The target is N-formylglutamate amidohydrolase from Rhodobacterales.

Target sequence: MEQTPLPPLLGPTEGPPVEILGEGGSGIVLACEHASHTVPEALDGLGLAEADRTSHAAWDPGARALGLALSARLDAPLVAARFSRLVHDCNRPDGADDAMPEQVERITVPGNRAITPPARAARIAALAQPFHAALSDQLDAAGPEAVLVTIHSFTPVWHGTPRDTQIGFLHDADDRLVKAMAKAPGLSLPVAINSPYGPQDGVTHTLIRHALPRGALNVMVEIRNDLLADATGIAAIADELTRALTHGLAACGHAAMACKEGRT

Starting nanobody, numbered sequentially along the chain: QVQLVESGGGLVQAGGSLRLSCAASGSIDGLSLYGWYRQAPGKQRELVAAITFDDFTFYADSVKGRFTISRDNAKNTVYLQMNSLKPGDTAVYYCNLDLETLLRLDDYWGQGTQVTVSS

A model of the two together, with the target as the first chain:
């Protein structure tokens, strides 16, 4: 019996394209679209040298570990992509040109040159669709007060230019939660709104896709990755974000969080 | 390089208990996430339990209240205590370790240990 002309994108031991950890009662759902630099074996590293294949071009270093720390603190599931954004960036529309980039900064991605239509469809079906289905299911299970928090990191230097932002709260059209989080008392690190990126950079796809149609409170968090280098740094950032989220959600009238913050 | 060796599997009657161990050898540098996965014949591999670098634990719904994951950092060993076993728990159980640094995320798997629960 003839099968597809391409081998299956994911081998039998590579597991599902998305991981879900934690099961929360808070109504918060965490997402990490850039959690891993892993390239499916069938794609032969996209033709990249190891240094490029494991660089910030391929994933958000520290973001997954931060997402796990937040999952524990917030009683929230984490939905994390298990394969590199270079194969298909789940924070871009399915099959978009910049979801399978041929170049990132100074890095050329040879395995993304001249991708055939069947190969593009295989990446969408294997990676993007399962990620967004899993995230949609978790948001549905969280109920009518679902909250979407996406977790990202960024490099301190981009195109040769240092970036001073340490913690960014990013939003698209809905800034309710971000504005409230930015007012949280007792934060020890400065936060910036829509920095180092904003919606004009095309980086808010997951928020647009999942939070806006639901009217769900939402935020995309960007942390400079040097702050996520070890367990101490991750715990400190997770504590800061938990404080900001708890305050912000209560200020936005989120029923579970409003009760917790107002009670003693 | 890290190697994971599981032990403690076997045949047990329904309602019984087993304790799985996973010994990690090699350099364990970075933020660890240990996991136990299982795979029954004809099924996909599924997460059973995980323990983070912060000692927070996660469990599949099907095992909550019956299974407990723990670790001993001095021995680089993770355990899965499995109580009130059911025939549906029959599977090969795999130990997994994810190690994360800012430079890379490495993923290691053991060879698996069989657990068979007879009715």
């Amino acid at each position: 019996m003839e099968q597809t002309p391409l081998p299956p994108l994911l081998g039998p031991t590579e597991g599902p394209p998305v991981e879900i950890l934690g099961e929360g009662g808070s109504g918060i759902v965490l997402a990490c679209e850039h959690a891993s630099h892993t390239v499916p074996e069938a794609l032969d590293g996209l033709g990249l040298a190891e240094a490029d294949r494991t660089s910030h071009a391929a994933w958000d270093p520290g973001a997954r570990a931060l997402g796990l720390a937040l999952s524990a603190r917030l009683d929230a599931p984490l939905v994390a992509a298990r394969f590199s954004r270079l194969v298909h960036d789940c924070n871009r529309p399915d099959g978009a040109d910049d979801a399978m980039p041929e170049q990132v900064e100074r890095i050329t991605v040879p395995g993304n040159r001249a991708i055939t239509p069947p190969a593009r469809a295989a990446r969408i079906a294997a990676l993007a669709q399962p990620f967004h289905a899993a995230l949609s299911d978790q948001l549905d299970a969280a109920g009518p007060e679902a909250v979407l928090v996406t977790i990202h990191s960024f490099t301190p230097v981009w195109h040769g230019t240092p970036r001073d932002t340490q913690i960014g709260f990013l939003h698209d059209a809905d800034d309710r939660l971000v504005k409230a989080m930015a007012k949280a008392p007792g934060l020890s690190l400065p936060v910036a709104i829509n920095s180092p990126y904003g919606p004009q950079d095309g980086v808010t796809h997951t928020l647009i896709r999942h939070a806006l149609p639901r009217g769900a409170l939402n935020v995309m968090v960007e942390i400079r990755n040097d702050l996520l280098a070890d367990a101490t740094g991750i715990a400190a950032i997770a504590d800061e974000l938990t404080r900001a989220l708890t305050h912000g959600l209560a200020a936005c009238g989120h029923a579970a969080m409003a009760c917790k913050e107002g009670r003693t | 390089q890290v190697q994971l060796v599981e032990s403690g599997g076997g045949l047990v009657q329904a309602g019984g208990s087993l304790r799985l161990s996973c010994a990690a050898s090699g350099s364990i540098d970075g933020l660890s996430l240990y996991g136990w996965y299982r795979q029954a014949p004809g099924k996909q591999r599924e997460l059973v339990a995980a323990i983070t670098f912060d000692d927070f634990t996660f469990y599949a719904d099907s095992v909550k209240g019956r299974f407990t994951i723990s670790r001993d950092n001095a021995k680089n060993t993770v355990y899965l205590q499995m109580n009130s076993l059911k025939p549906g728990d029959t599977a090969v159980y795999y130990c997994n370790l994810d190690l994360e640094t800012l430079l890379r995320l490495d993923d290691y798997w053991g060879q698996g240990t069989q657990v068979t629960v007879s009715s």

All structures and binding outcomes here were computed from models of the complex, not measured.

The first round made the replacement Phe58→Thr in the binder's CDR2, where the ring had rested on target Leu21, Gly22 and Ser71. It appeared inconsequential for predicted binding and was not kept. Threonine lost Ser71 but hydrogen-bonded to the Gly22 backbone, perhaps offsetting the missing ring.

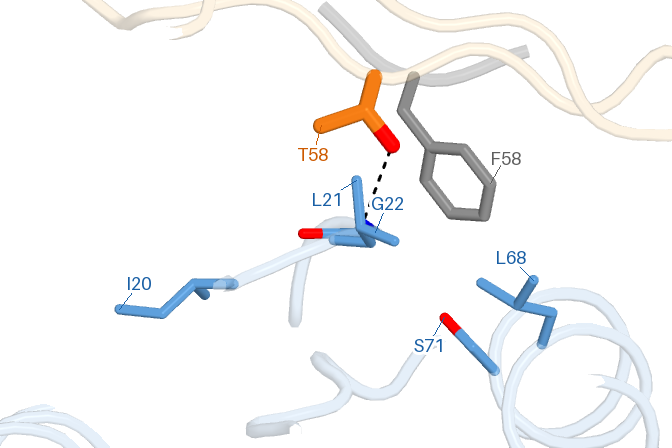
Phe58→Thr near target Leu21, Gly22 and Ser71, with the old side chain gray, the new one orange and target residues blue. Only one of the repeated predictions is pictured each time, with dashes for its possible hydrogen bonds; the text goes by what most predictions agree on, which may be fewer bonds.

Arg104→Asn changed a CDR3 residue that formed a salt bridge with target Glu50 and lay against Thr54. The variant was predicted to be far less able to bind and was dropped. The binder could not be placed reliably on the target, but a short, neutral amide presumably could not substitute for the charge pair.

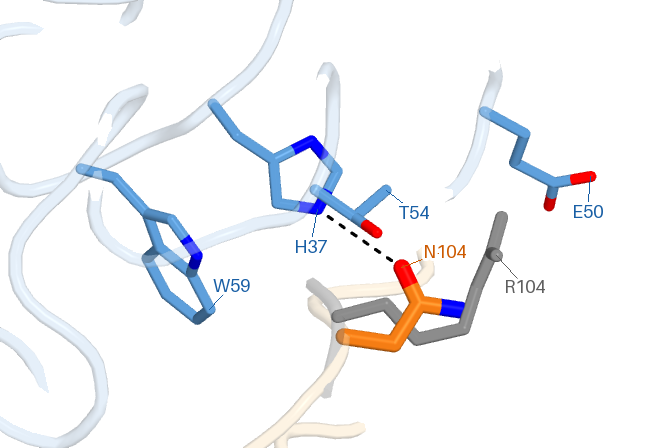
Arg104→Asn near target Glu50 and Thr54.

Leu105→Thr, also in CDR3, replaced a residue that touched target Ser36 and Trp59 and made a backbone hydrogen bond to His37. With it, the binder was expected to bind worse, so leucine stayed. Threonine added another hydrogen bond to His37 but lost Ser36, suggesting that filling this space mattered more.

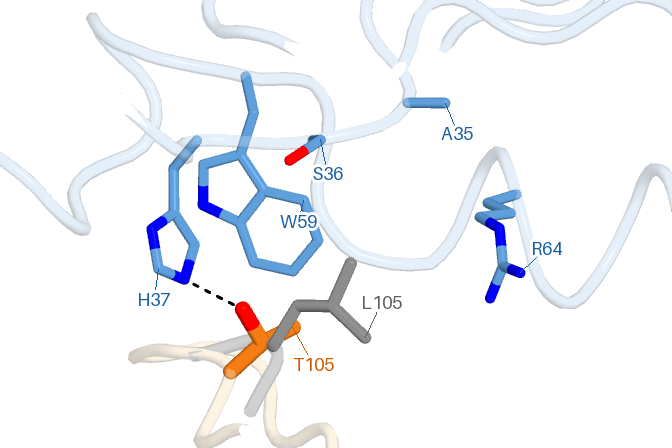
Leu105→Thr near target Ser36, His37 and Trp59.

Asp107→Val altered a CDR3 position with no lasting target contact. Its predicted affinity came out ahead, and it became the current lead. Valine made no lasting contact either. Elsewhere, binder Lys64 settled against target Glu23 and binder Leu103 lost a backbone hydrogen bond to target Thr54, shifts that did not clearly explain the gain.

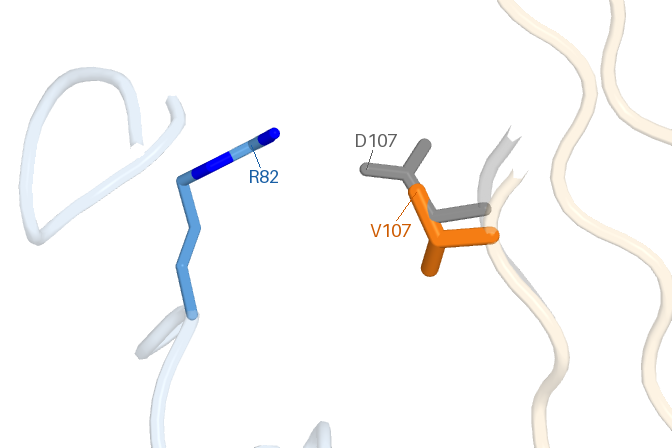
Asp107→Val with target Arg82.

The next round combined Phe53→Tyr and Phe58→Gln in CDR2. The first ring had touched target Ala231, the second Leu21, Gly22 and Leu68. The pair appeared detrimental to predicted binding and was set aside. Tyrosine retained Ala231, while glutamine hydrogen-bonded to the Gly22 backbone but left both leucines. Lost nonpolar contact was a plausible cause, though neither replacement was tested alone.

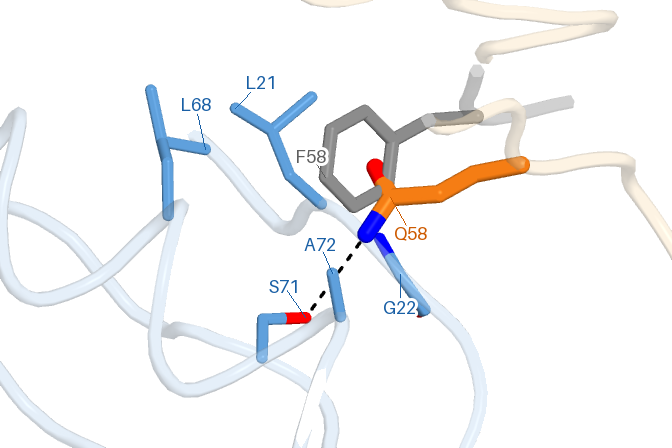
Phe58→Gln near target Leu21, Gly22 and Leu68.

Asp54→Leu changed a CDR2 residue that had paired with target Arg73 in the starting model but had no steady partner in the current lead. The variant was predicted to be about as able to bind and was not kept. Leucine reached target Ala69, apparently too modest a contact to matter.

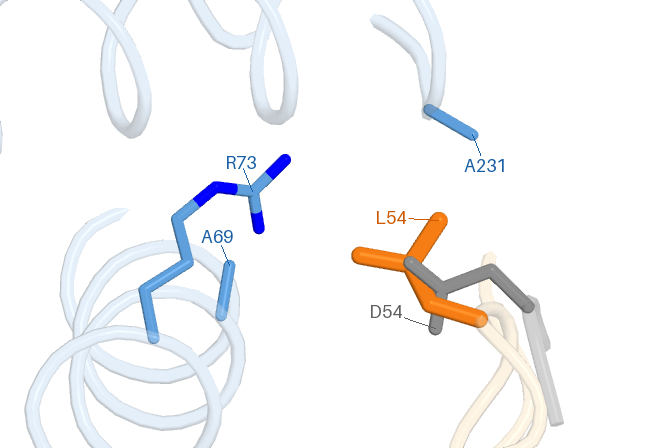
Asp54→Leu near target Ala69 and Arg73.

Phe56→Asn in CDR2 came together with Leu105→Arg in CDR3. Phenylalanine had touched target Ala72 and Arg263, while leucine still met Ser36, His37 and Trp59. With both replacements, the binder was expected to bind better, and this became the current lead.

Asparagine kept only Ala72. Arginine retained the target's His37 and Trp59, formed a salt bridge with Glu19 and hydrogen-bonded to the Ala35 backbone, although it also lay against the like-charged Arg64. Its reach may have helped, but the credit could not be divided between the replacements.

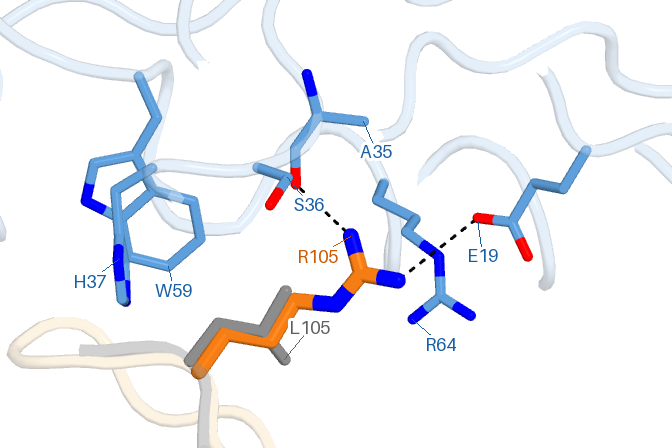
Leu105→Arg near target Glu19, Ala35, Trp59 and Arg64.

Arg105→Ile then replaced that arginine, with its links to target Glu19, Ala35, His37, Trp59 and Arg64. Predicted affinity came out about even, and arginine stayed. Isoleucine lay against His37 and Trp59 and kept the backbone hydrogen bond. Given the earlier threonine result, the position seemed to need bulk more than charge.

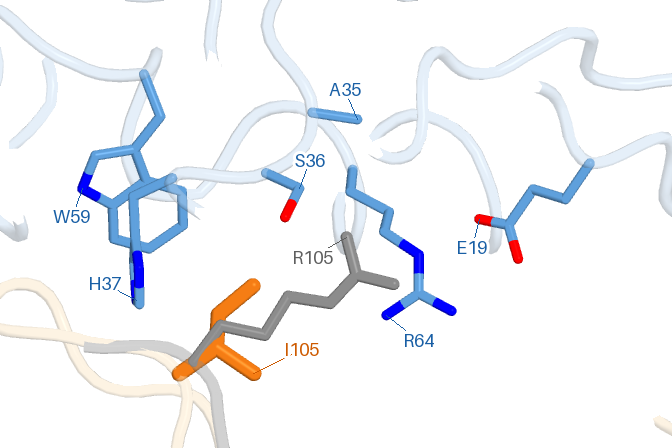
Arg105→Ile near target Glu19, His37 and Trp59.

Asp54→Leu was tried again on the current lead, where the aspartate only grazed target Ala69 and Arg73. It appeared beneficial to predicted binding and was carried forward. Leucine now met Ala235, on a different target helix, probably a more useful nonpolar contact than Ala69. A replacement's value can depend on the rest of the binder.

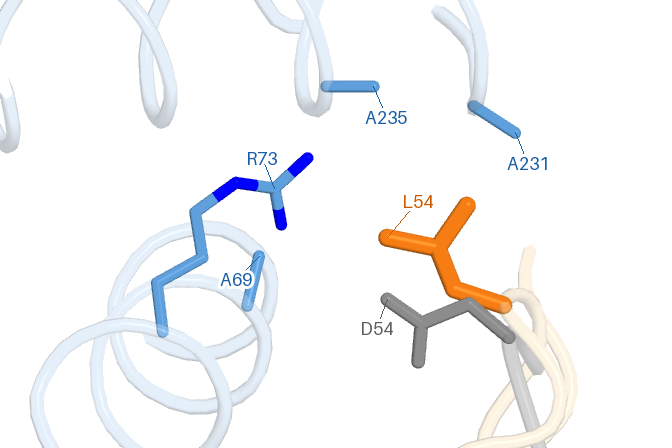
Asp54→Leu near target Ala69, Arg73 and Ala235.

Asn56→Tyr put an aromatic ring where asparagine touched target Ala72. The variant was predicted to be less able to bind, so asparagine remained. Tyrosine also touched just Ala72. Its bulk found no new partner, though the contacts did not explain the decline.

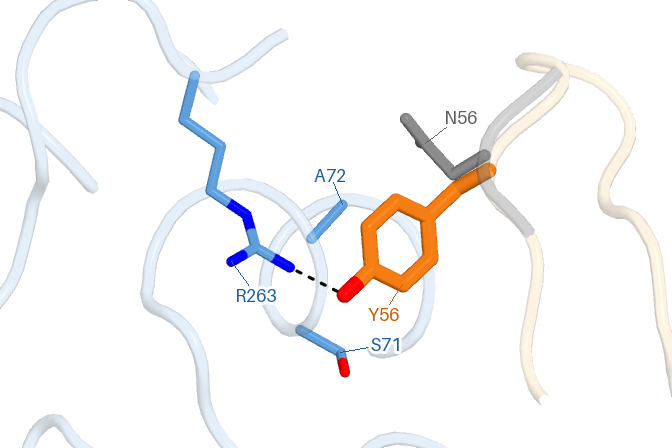
Asn56→Tyr near target Ser71, Ala72 and Arg263.

Asp98→Glu lengthened a CDR3 residue that formed a salt bridge with target Arg64 but sat near the like-charged Glu19. With it, the binder was expected to bind better, making this the current lead. Glutamate kept the bridge without the close approach to Glu19, which likely eased repulsion. Binder Thr52 gained target Leu68 and binder Leu103 regained its bond to target Thr54, while binder Arg105 lost its bridge to Glu19.

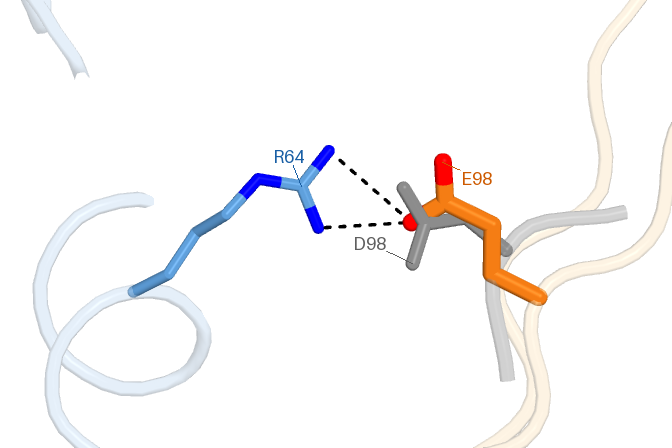
Asp98→Glu with target Arg64.

Thr52→Leu and Leu54→Ile were made together in CDR2, where the old residues touched target Leu68 and Ala235, respectively. Predicted affinity came out behind the current lead, and neither was kept. Both new side chains met target Ala69, the Ala235 contact disappeared, and binder Phe58 lost target Ser71. The loop may have been displaced by either replacement or both.

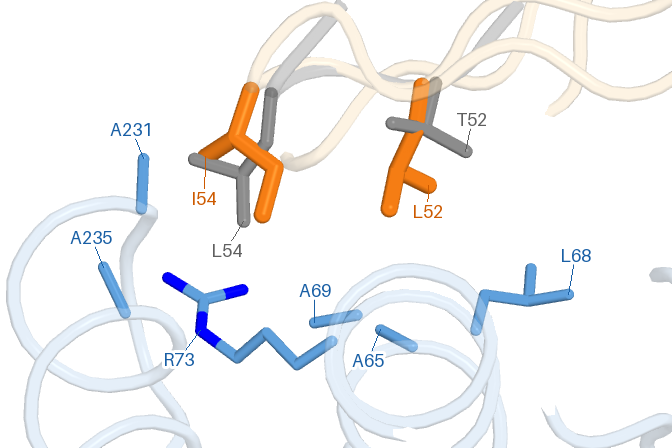
Thr52→Leu and Leu54→Ile near target Leu68, Ala69 and Ala235.

Another round paired Leu54→Val with Arg104→Lys. Leucine had touched target Ala235, and arginine Glu50 and Thr54. The combination appeared detrimental to predicted binding and was dropped. Lysine preserved both contacts, including the salt bridge, and added target His37, whereas valine traded Ala235 for Ala69. This echoed the isoleucine variant and hinted that leucine's shape mattered, without clearing lysine of a role.

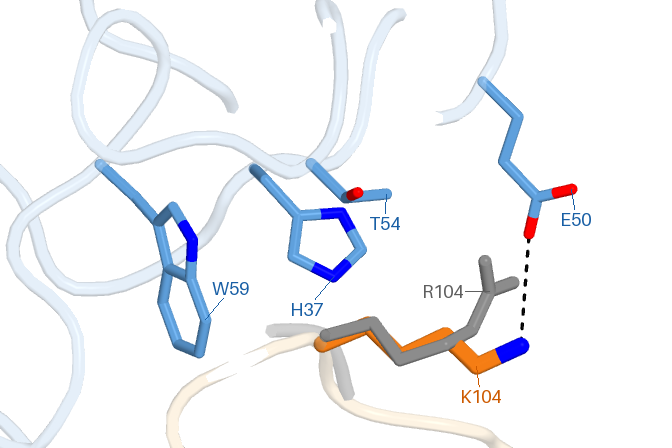
Arg104→Lys near target His37, Glu50 and Thr54.

Leu31→Ser changed a CDR1 residue nestled against target Asp230, Ala231 and Ile234. The variant was predicted to be far less able to bind and was discarded. Serine scarcely reached those residues, and binder Leu102 lost target Pro61. A small polar group probably left this largely nonpolar patch uncovered.

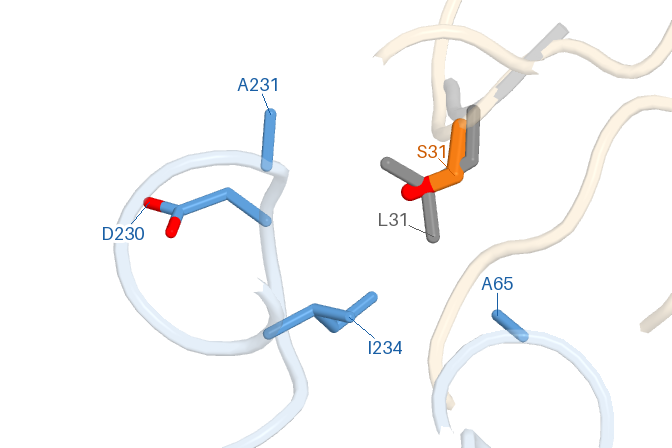
Leu31→Ser near target Asp230, Ala231 and Ile234.

Phe58→Thr was revisited, with the ring now spanning target Leu21, Gly22, Leu68 and Ser71. The binder was expected to bind worse with it, so phenylalanine stayed. Threonine again hydrogen-bonded to the Gly22 backbone but lost Leu68 and Ser71. Despite some new contacts elsewhere, binder Leu31 and Phe53 also lost contacts with the target helix around Ala231. The ring seemed to support more of the interface than it had at the start.

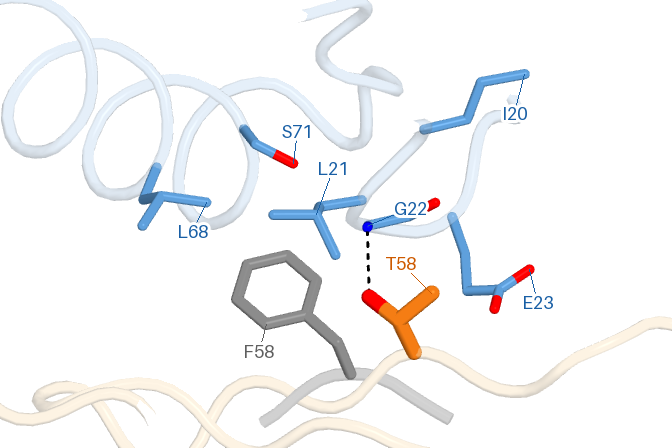
Phe58→Thr near target Leu21, Gly22, Leu68 and Ser71.

Phe53→Trp enlarged a CDR2 ring lying against target Ala65, Ala231 and Ile234. Predicted affinity came out behind, and the current lead stood. Tryptophan gained Leu68 but lost Ile234, while binder Thr52, Leu54 and Phe58 each lost a contact. The larger ring probably pushed its neighbors out of place.

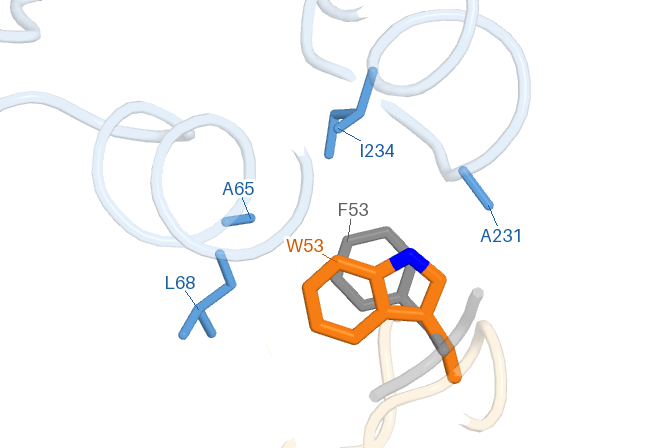
Phe53→Trp near target Ala65, Leu68, Ala231 and Ile234.

Leu102→Gly removed a CDR3 side chain that touched target Pro61, Asn225 and Ala229. It appeared severely detrimental to predicted binding and was not kept. Glycine merely brushed Pro61, and binder Leu103 lost its backbone hydrogen bond to target Thr54. An empty space and a more flexible loop were both likely costs.

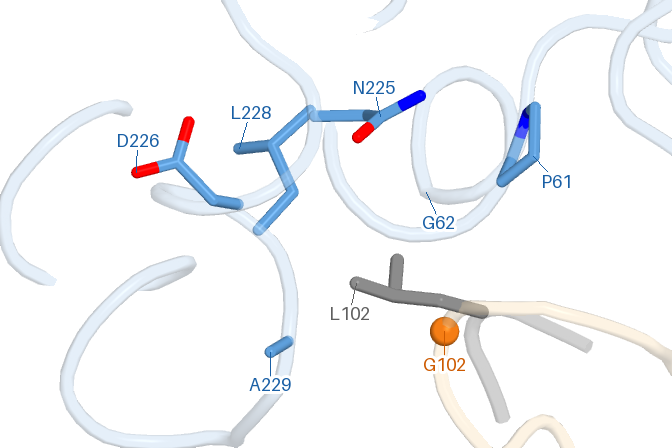
Leu102→Gly near target Pro61, Asn225 and Ala229.

The best design overall carried Asp54→Leu, Phe56→Asn, Asp98→Glu, Leu105→Arg and Asp107→Val. It was predicted to bind far better than the starting nanobody, and its interface was modeled with confidence.

Final sequence: QVQLVESGGGLVQAGGSLRLSCAASGSIDGLSLYGWYRQAPGKQRELVAAITFLDNTFYADSVKGRFTISRDNAKNTVYLQMNSLKPGDTAVYYCNLELETLLRRDVYWGQGTQVTVSS

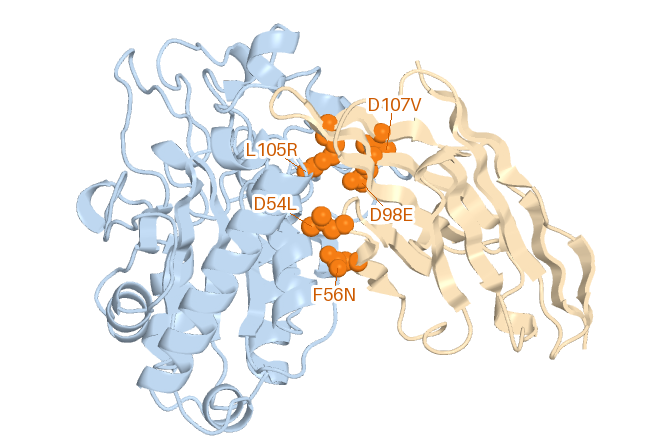
The final complex, with the target pale blue, the binder pale orange and side chains that differ from the start as orange spheres.

For this target, the predictions favor well-fitted nonpolar side chains: binder Leu31 and Phe53 against target Ala231 and Ile234, Leu54 reaching Ala235, Phe58 covering Leu21 and Leu68, and Leu102 among Pro61, Asn225 and Ala229. They also favor two charge pairs, binder Glu98 with target Arg64 and binder Arg104 with target Glu50. Binder position 105 suits a sizable side chain, arginine or isoleucine, against target Trp59, while asparagine is preferred to tyrosine at 56 and valine to aspartate at 107. Binder Lys64 and Glu100 also contact the target, at Glu23 and at Trp59 and Gly62 respectively, but were never varied.

The predictions argue against shrinking binder Leu31 or Leu102, putting a short neutral residue at 104, enlarging Phe53 to tryptophan, or giving up nonpolar contact at 58 or 105 for a single hydrogen bond.